Client: The target is pyridoxamine 5'-phosphate oxidase from Geodermatophilaceae.

Target sequence: MTPAEGERRVDVLDEAECRALLAASSLARVAFTEGAMPAIQPASFGMSGNDLVISSGLDSGMVAGSRGAVLAFEVDDYDVGARTGWSVTVIGPSRLISDPSRVTALDALGIAPWVPATTRCYIALHMTVVRGRRISSLEAIDSGRPPPYTDPAQDPRMPH

Starting minibinder: HKIDFSKYPFVDELESEFRYFIRIFEEFLRYAREHGDVPEKFVKALKRNLEATKRVFKEYLEWRRENS

Predicted structure:
């Protein structure tokens, strides 16, 4: 039995676990719109309190799409062969941080990648909705126990 | 047509990106209405942006049909 065909466990991660995974990560995908067109771009980030601090440049489409906007943000770490791993998604309001002294202070946190842009800034994304999932193969975890009950992905009619 | 979608990179994948954006932001809008903890300016801006995105998505689907 391969992991793709065997018992799988999908766990909903609580907020503390999601925040720990985010704190251990440095690269995300940010989803926004630019002129009503969808865009997804990678960006470096860090955490400051209840905000995700995303590195950007002032003339980027991401900044244009973040003015008074709700953004979506995602980090994951999957093993493609085992089809296991985790993902964390954050959705919330955003604001631009472009004041030079604030930008310089945030550079000291090591968030800013080496970019050639002359007008660096950050986008602060408030963690309003934080959702996380972990997909595990029970053969790899429990060599001595029977697989636990899996959540019914086969029940699309269940309410939240 | 005012929008020439052929200029966008990965134009064949735009349908899935539009559907993802509309779904995920509609879910957030539902959250905000139910919980009331999102400032109204963001809710109003999201509603406008989502309406605009849906209009562009309809234009994309029409363009795709005419160019397939």
């Amino acid at each position: 039995m391969t992991p793709a065909e065997g018992e799988r466990r999908v766990d909903v991660l609580d907020e503390a676990e999601c925040r720990a995974l985010l704190a251990a990560s440095s690269l995300a995908r940010v989803a926004f719109t630019e002129g009503a067109m969808p865009a997804i771009q990678p960006a470096s980030f860090g955490m400051s309190g209840n905000d995700l601090v995303i590195s950007s440049g002032l003339d980027s489409g991401m900044v244009a799409g973040s003015r008074g906007a709700v953004l979506a943000f995602e980090v994951d770490d999957y093993d493609v062969g085992a089809r296991t791993g985790w993902s964390v998604t954050v959705i919330g309001p955003s604001r631009l941080i472009s004041d030079p002294s604030r930008v310089t202070a945030l550079d000291a946190l090591g968030i800013a990648p080496w970019v050639p842009a002359t007008t660096r800034c950050y986008i602060a994304l408030h963690m309003t909705v934080v959702r996380g999932r972990r997909i595990s193969s029970l053969e790899a975890i429990d060599s001595g126990r029977p697989p636990p009950y899996t959540d019914p992905a086969q029940d699309p009619r269940m309410p939240h | 047509h005012k929008i020439d979608f052929s200029k966008y990179p990965f134009v064949d994948e735009l349908e899935s990106e539009f559907r993802y954006f509309i779904r995920i932001f509609e879910e957030f809008l539902r959250y905000a209405r139910e919980h009331g903890d999102v400032p109204e300016k963001f809710v109003k801006a999201l509603k406008r942006n989502l309406e605009a995105t849906k209009r562009v998505f309809k234009e994309y689907l029409e363009w795709r049909r005419e160019n397939s």

Consultant: None of these binders has been made or assayed, so every structure and outcome is a prediction.

Client: Binder residue F10 sits in a loop, with no lasting target contact. Does the F10Q variant hold on to the target more tightly?

Consultant: Seemingly not; its predicted grip loosens sharply, and no reliable bound arrangement emerges. Target contacts don't explain this, though the ring may support the binder's own fold. The starting design remains the running best.

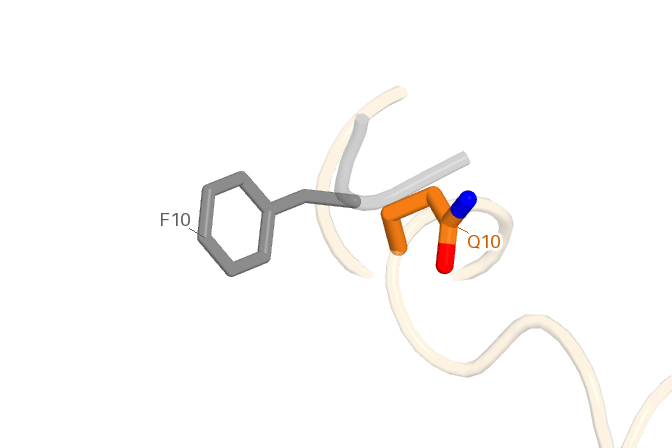
F10Q is overlaid on the earlier design's pose, with the old side chain gray and the new one orange; target residues, blue in close-ups, are too distant to appear here. Here and below, any dashes link polar atoms that lie close in one sampled model; the text counts only contacts that most of the models share.

Client: On the binder's second helix, A45 grazes target G68 and L46 rests on target V70. Does A45R/L46A leave binding unchanged?

Consultant: No, predicted binding goes up greatly, making this the running best. R45 hydrogen-bonds to the backbone of target R67 and lies against G68 and A69, while A46 only brushes target V70. The first helix shifts too, with binder Y20 gaining target A72, and binder F25 trading target L71 and A72 for T33. Arginine's reach may help, as may reduced bulk beside it, but neither swap can be credited alone.

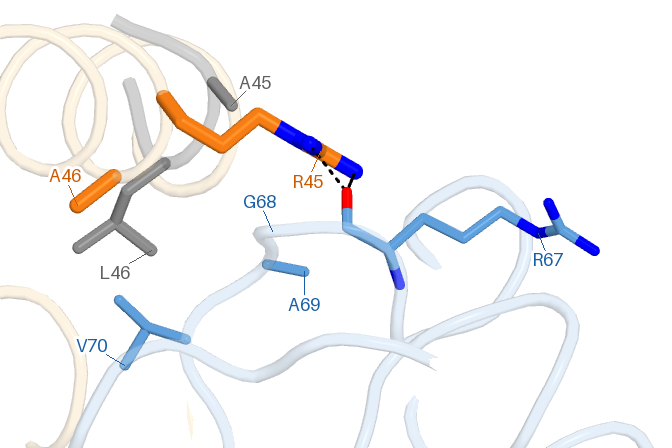
A45R/L46A is shown with target R67, G68, A69 and V70.

Client: L14, on the binder's first helix, now leans on target M37 and P38. Any binding benefit from L14V?

Consultant: None. It's a predicted liability, so L14 stays. V14 scarcely reaches target M37 and loses P38, although binder E17 picks up target I40. Valine is probably too short to cover this nonpolar patch.

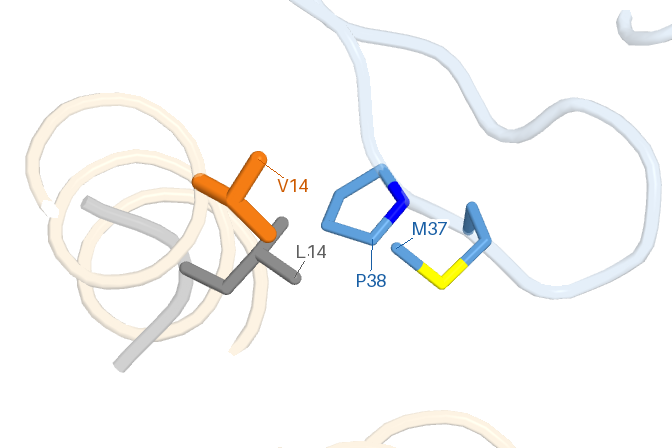
L14V is shown beside target M37 and P38.

Client: Binder E17 meets target P38 from the first helix, and binder F42 meets target P93 from the second. Does E17Q/F42N hold on more tightly?

Consultant: Seemingly yes; modelled binding improves, and this becomes the running best. Q17 and N42 touch the same prolines as before, so the contacts offer no explanation. Shedding a negative charge or a bulky ring could matter, but the two effects aren't separated.

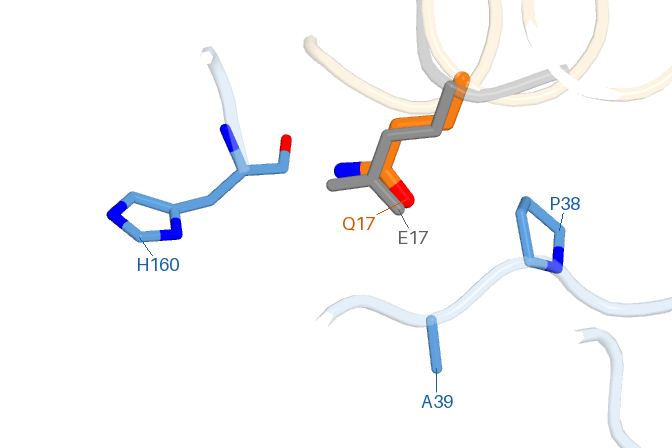
E17Q is shown with target P38, A39 and H160.

Client: Binder Q17 now sits against target P38. Does Q17L leave binding unchanged?

Consultant: Yes, essentially unchanged in the prediction, so the running best keeps Q17. Leucine touches target I40 as well as P38, but extra nonpolar contact here apparently earns little.

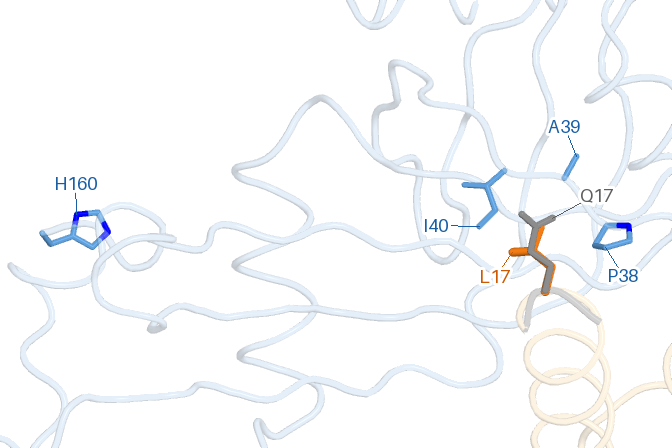
Q17L is shown with target P38, A39, I40 and H160.

Client: On the binder's first helix, I24 contacts target A72 and I91, and Y31 covers target T128 and V129. Any binding benefit from I24F/Y31Q?

Consultant: None. It's a severe predicted liability, and both swaps are dropped. The binder has no dependable placement, so its new contacts are unknown. Phenylalanine might crowd the interface, glutamine might lack the tyrosine's broad packing face, or both.

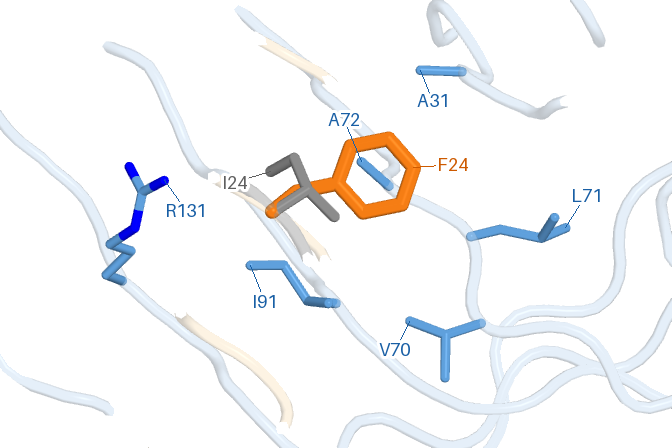
I24F is overlaid on the earlier design's pose, near target V70, A72, I91 and R131.

Client: Take I24F alone, replacing the binder isoleucine that meets target A72 and I91. Does that variant hold on more tightly?

Consultant: Seemingly not; its computed grip loosens, and I24 stays. F24 keeps both contacts and adds target T89, but binder Y20 loses target A72. The larger ring may displace its neighbor. Since the paired swap fares much worse, Y31Q probably adds harm in that setting.

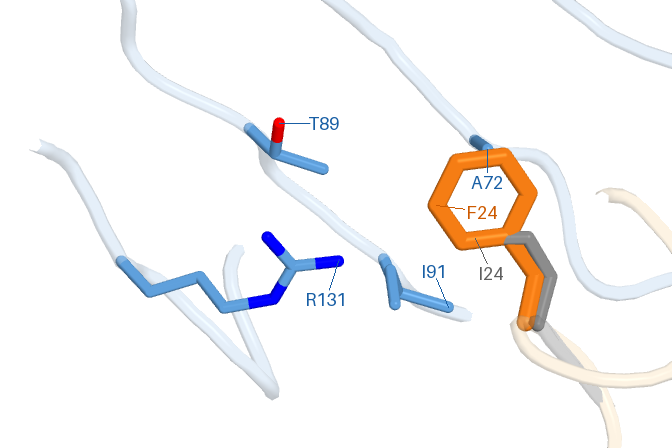
I24F is shown with target A72, T89, I91 and R131.

Client: Binder A46 only skims target V70. Does A46D leave binding unchanged?

Consultant: No, predicted binding goes down steeply, with no trustworthy bound pose. A46 stays. Leucine and alanine both allow a complex, so the likely trouble is a charged group losing its surrounding water beside the target's nonpolar valine.

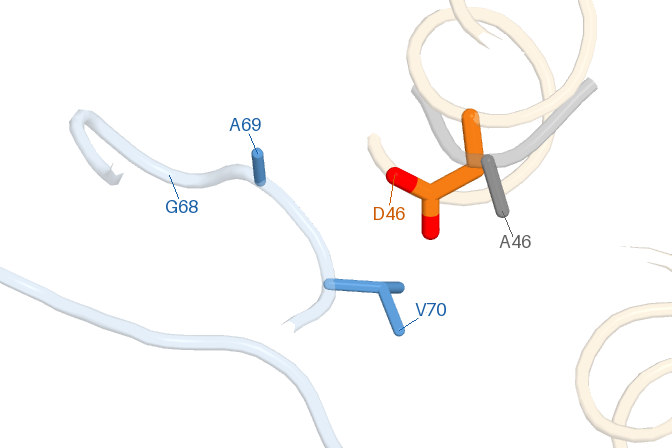
A46D is shown with target G68, A69 and V70.

Client: F21, midway along the binder's first helix, presses on target A31, F32, T33 and P38. Any binding benefit from F21M?

Consultant: Yes, a predicted benefit, and this is the new running best. M21 keeps target A31, F32 and T33 while releasing P38, and binder Y20 gains target A31. Flexible methionine may fit this strand better than a rigid ring, letting its neighbor settle closer.

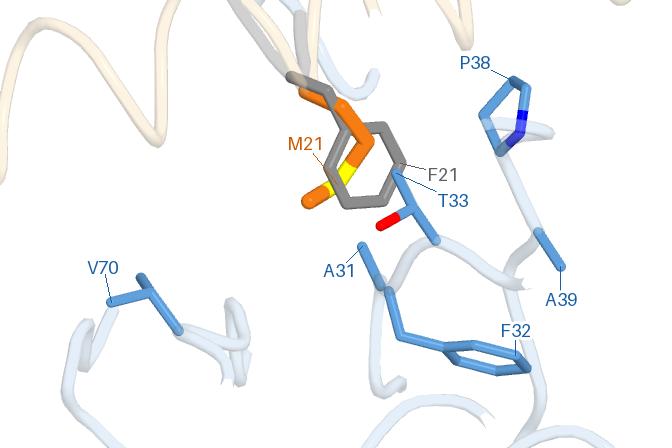
F21M is shown with target A31, F32, T33 and P38.

Client: Binder F5 reaches from a loop to target M37, and Y20, on the binder's first helix, lies over target A31 and A72. Does F5T/Y20M hold on more tightly?

Consultant: Seemingly not; its modelled grip loosens, and neither swap is kept. T5 makes no consistent contact. M20 retains target A31 but trades A72 for I40, while binder M21 gains target P38. Losing either aromatic ring could reduce nonpolar coverage, and the blame can't be divided.

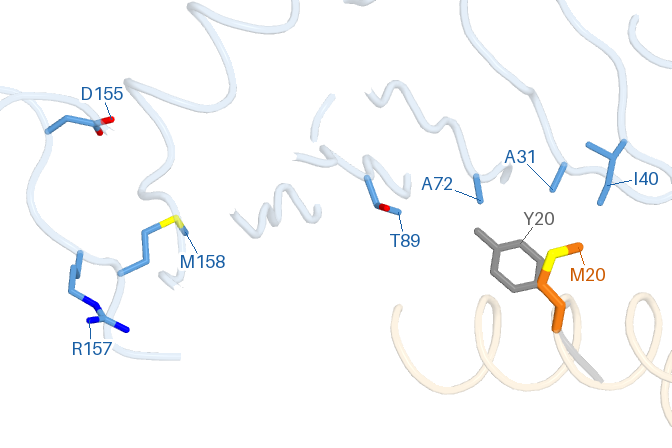
Y20M is shown with target A31, I40, A72 and T89.

Client: Binder Y20 still rests on target A31 and A72, while N49, on the binder's second helix, brushes target A69 and V70. Does Y20E/N49F leave binding unchanged?

Consultant: No, computed binding goes down a long way, so the running best stands. E20 has no lasting contact, F49 settles on target A69, and binder R45 loses its hydrogen bond to the target R67 backbone. Glutamate probably suits the two alanines poorly, and the new ring may disturb the binder's arginine, though neither effect is isolated.

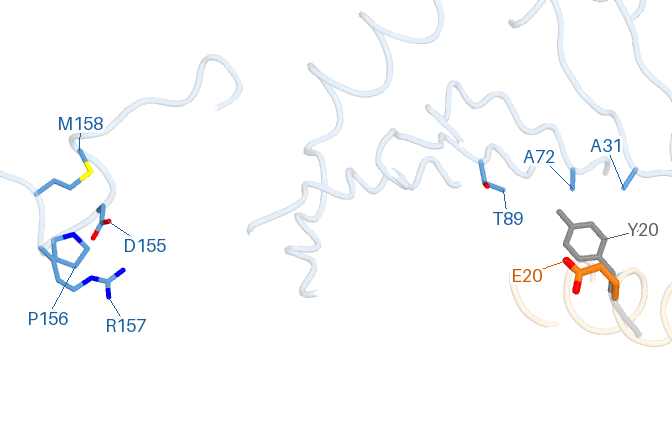
Y20E is shown with target A31, A72, T89 and R157.

Client: Binder Q17 now touches target P38 and I40, and binder N49 lightly meets target A69 and V70. Any binding benefit from Q17K/N49D?

Consultant: No benefit and no harm are predicted, so the pair isn't carried forward. K17 keeps only target P38, and D49 just grazes target A69. Both charges may stay exposed to water, although opposing effects could also cancel.

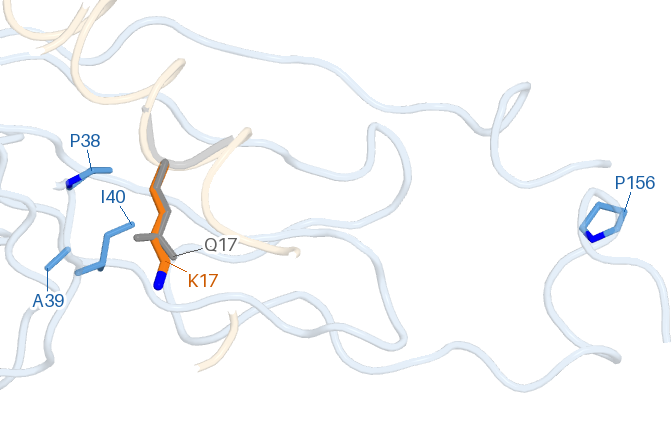
Q17K is shown with target P38, A39, I40 and P156.

Client: F18, on the binder's first helix, nestles against target M37 and P38. Does the F18H variant hold on more tightly?

Consultant: Seemingly not; its predicted grip weakens drastically, and no convincing complex forms. F18 stays. Histidine is aromatic too, but smaller and more polar, which probably makes it a poor partner for methionine and proline.

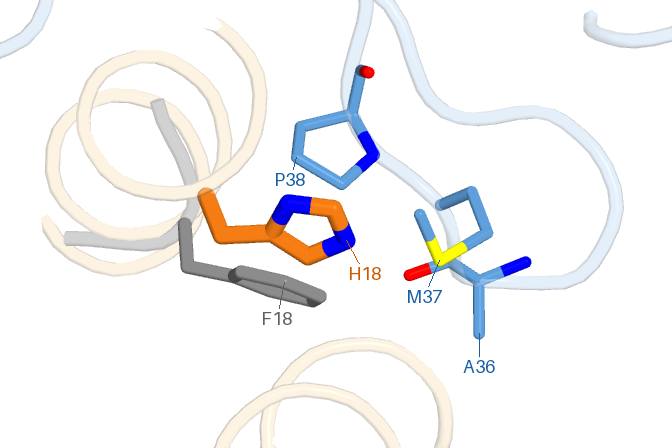
F18H is overlaid on the earlier design's pose, beside target A36, M37 and P38.

Client: H1, at the tip of the binder's opening loop, has no regular target contact, and binder N42 rests on target P93. Does H1S/N42H leave binding unchanged?

Consultant: Yes, modelled binding is about the same, and the running best holds. S1 remains free of the target, and H42 still meets target P93. That proline apparently accepts either polar side chain.

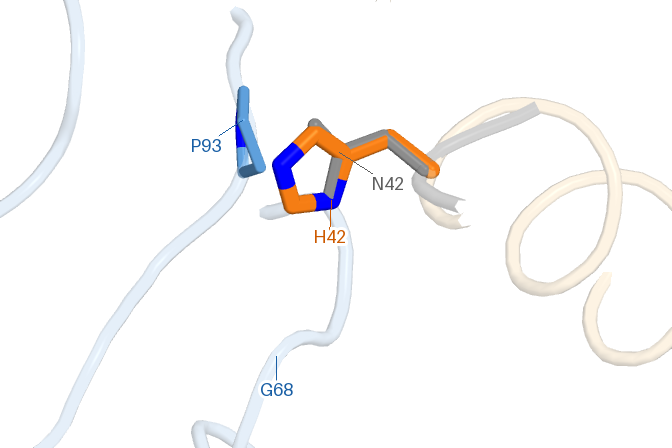
N42H is shown with target G68 and P93.

Client: S16 is on the binder's first helix, without a stable target contact. Any binding benefit from S16E?

Consultant: No benefit, no harm, according to the prediction, so S16 stays. E16 doesn't engage the target either, and its charge presumably remains in water.

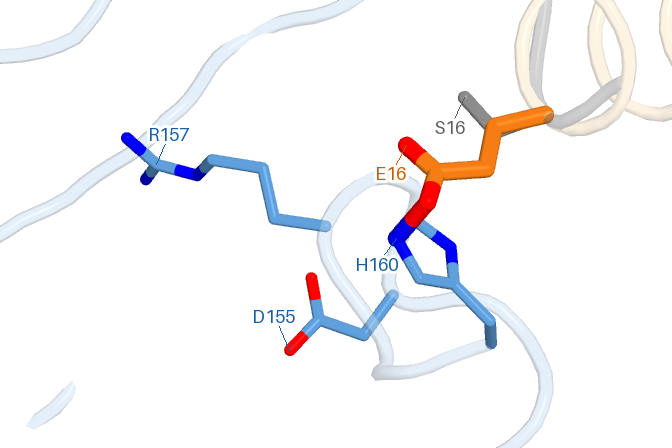
S16E is shown with target D155, R157 and H160.

Client: Back at binder Q17, which lies against target P38 and I40, does Q17M leave binding unchanged?

Consultant: Yes, expected binding is much the same, and Q17 is retained. M17 touches target P38 and A39 but leaves I40, while binder M21 gains target P38. As with leucine, a greasier side chain here seems to rearrange contacts without improving the fit.

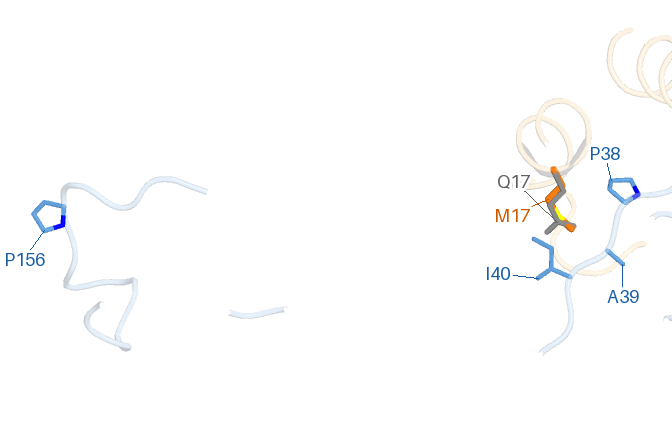
Q17M is shown with target P38, A39, I40 and P156.

Client: Which design comes out best overall?

Consultant: The one carrying E17Q/F21M/F42N/A45R/L46A. It is predicted to bind far better than the start, with a confidently modelled interface.

Its sequence is: HKIDFSKYPFVDELESQFRYMIRIFEEFLRYAREHGDVPEKNVKRAKRNLEATKRVFKEYLEWRRENS

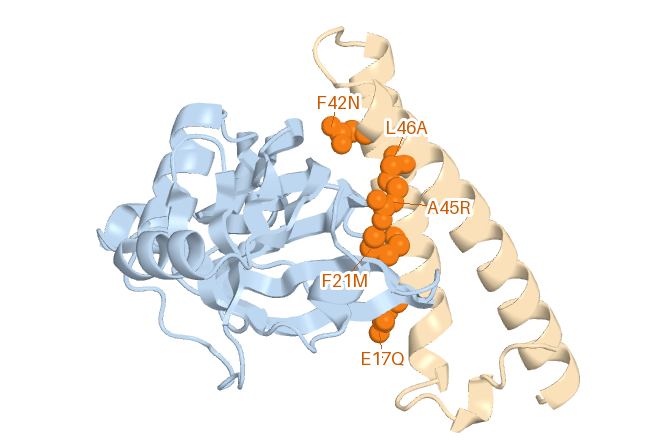
The whole final complex is shown with the target pale blue, the binder pale orange and the side chains that differ from the start as orange spheres.

Client: So what does this target want from a binder?

Consultant: The predictions favor well-fitted nonpolar side chains along the target's strands. Binder F5, Y8, L14 and F18 gather around target M37, where position 14 seems to need leucine's reach and position 18 a nonpolar ring. Binder Y20, M21 and I24 cover the patch formed by target A31 to T33, A72 and I91, with methionine at 21 and isoleucine at 24 each preferred to phenylalanine.

Binder F25, F28 and Y31 extend that cover across target V70, I91, T128 and V129, and binder E27 forms a salt bridge with target R131, though no single swap tests these four. On the binder's second helix, the predictions favor an arginine at 45 that reaches the target R67 backbone, together with a small alanine at 46. Binder positions 16, 17 and 42 look more permissive, although Q17 with N42 beats the starting pair.

The binder swaps to avoid, on these predictions, are aspartate at 46, histidine at 18, valine at 14 and phenylalanine at 24. Replacing binder F5, Y20 or Y31 also looks risky, though that evidence comes from paired swaps. The predictions favor keeping binder F10 too, even though it has no lasting contact with the target.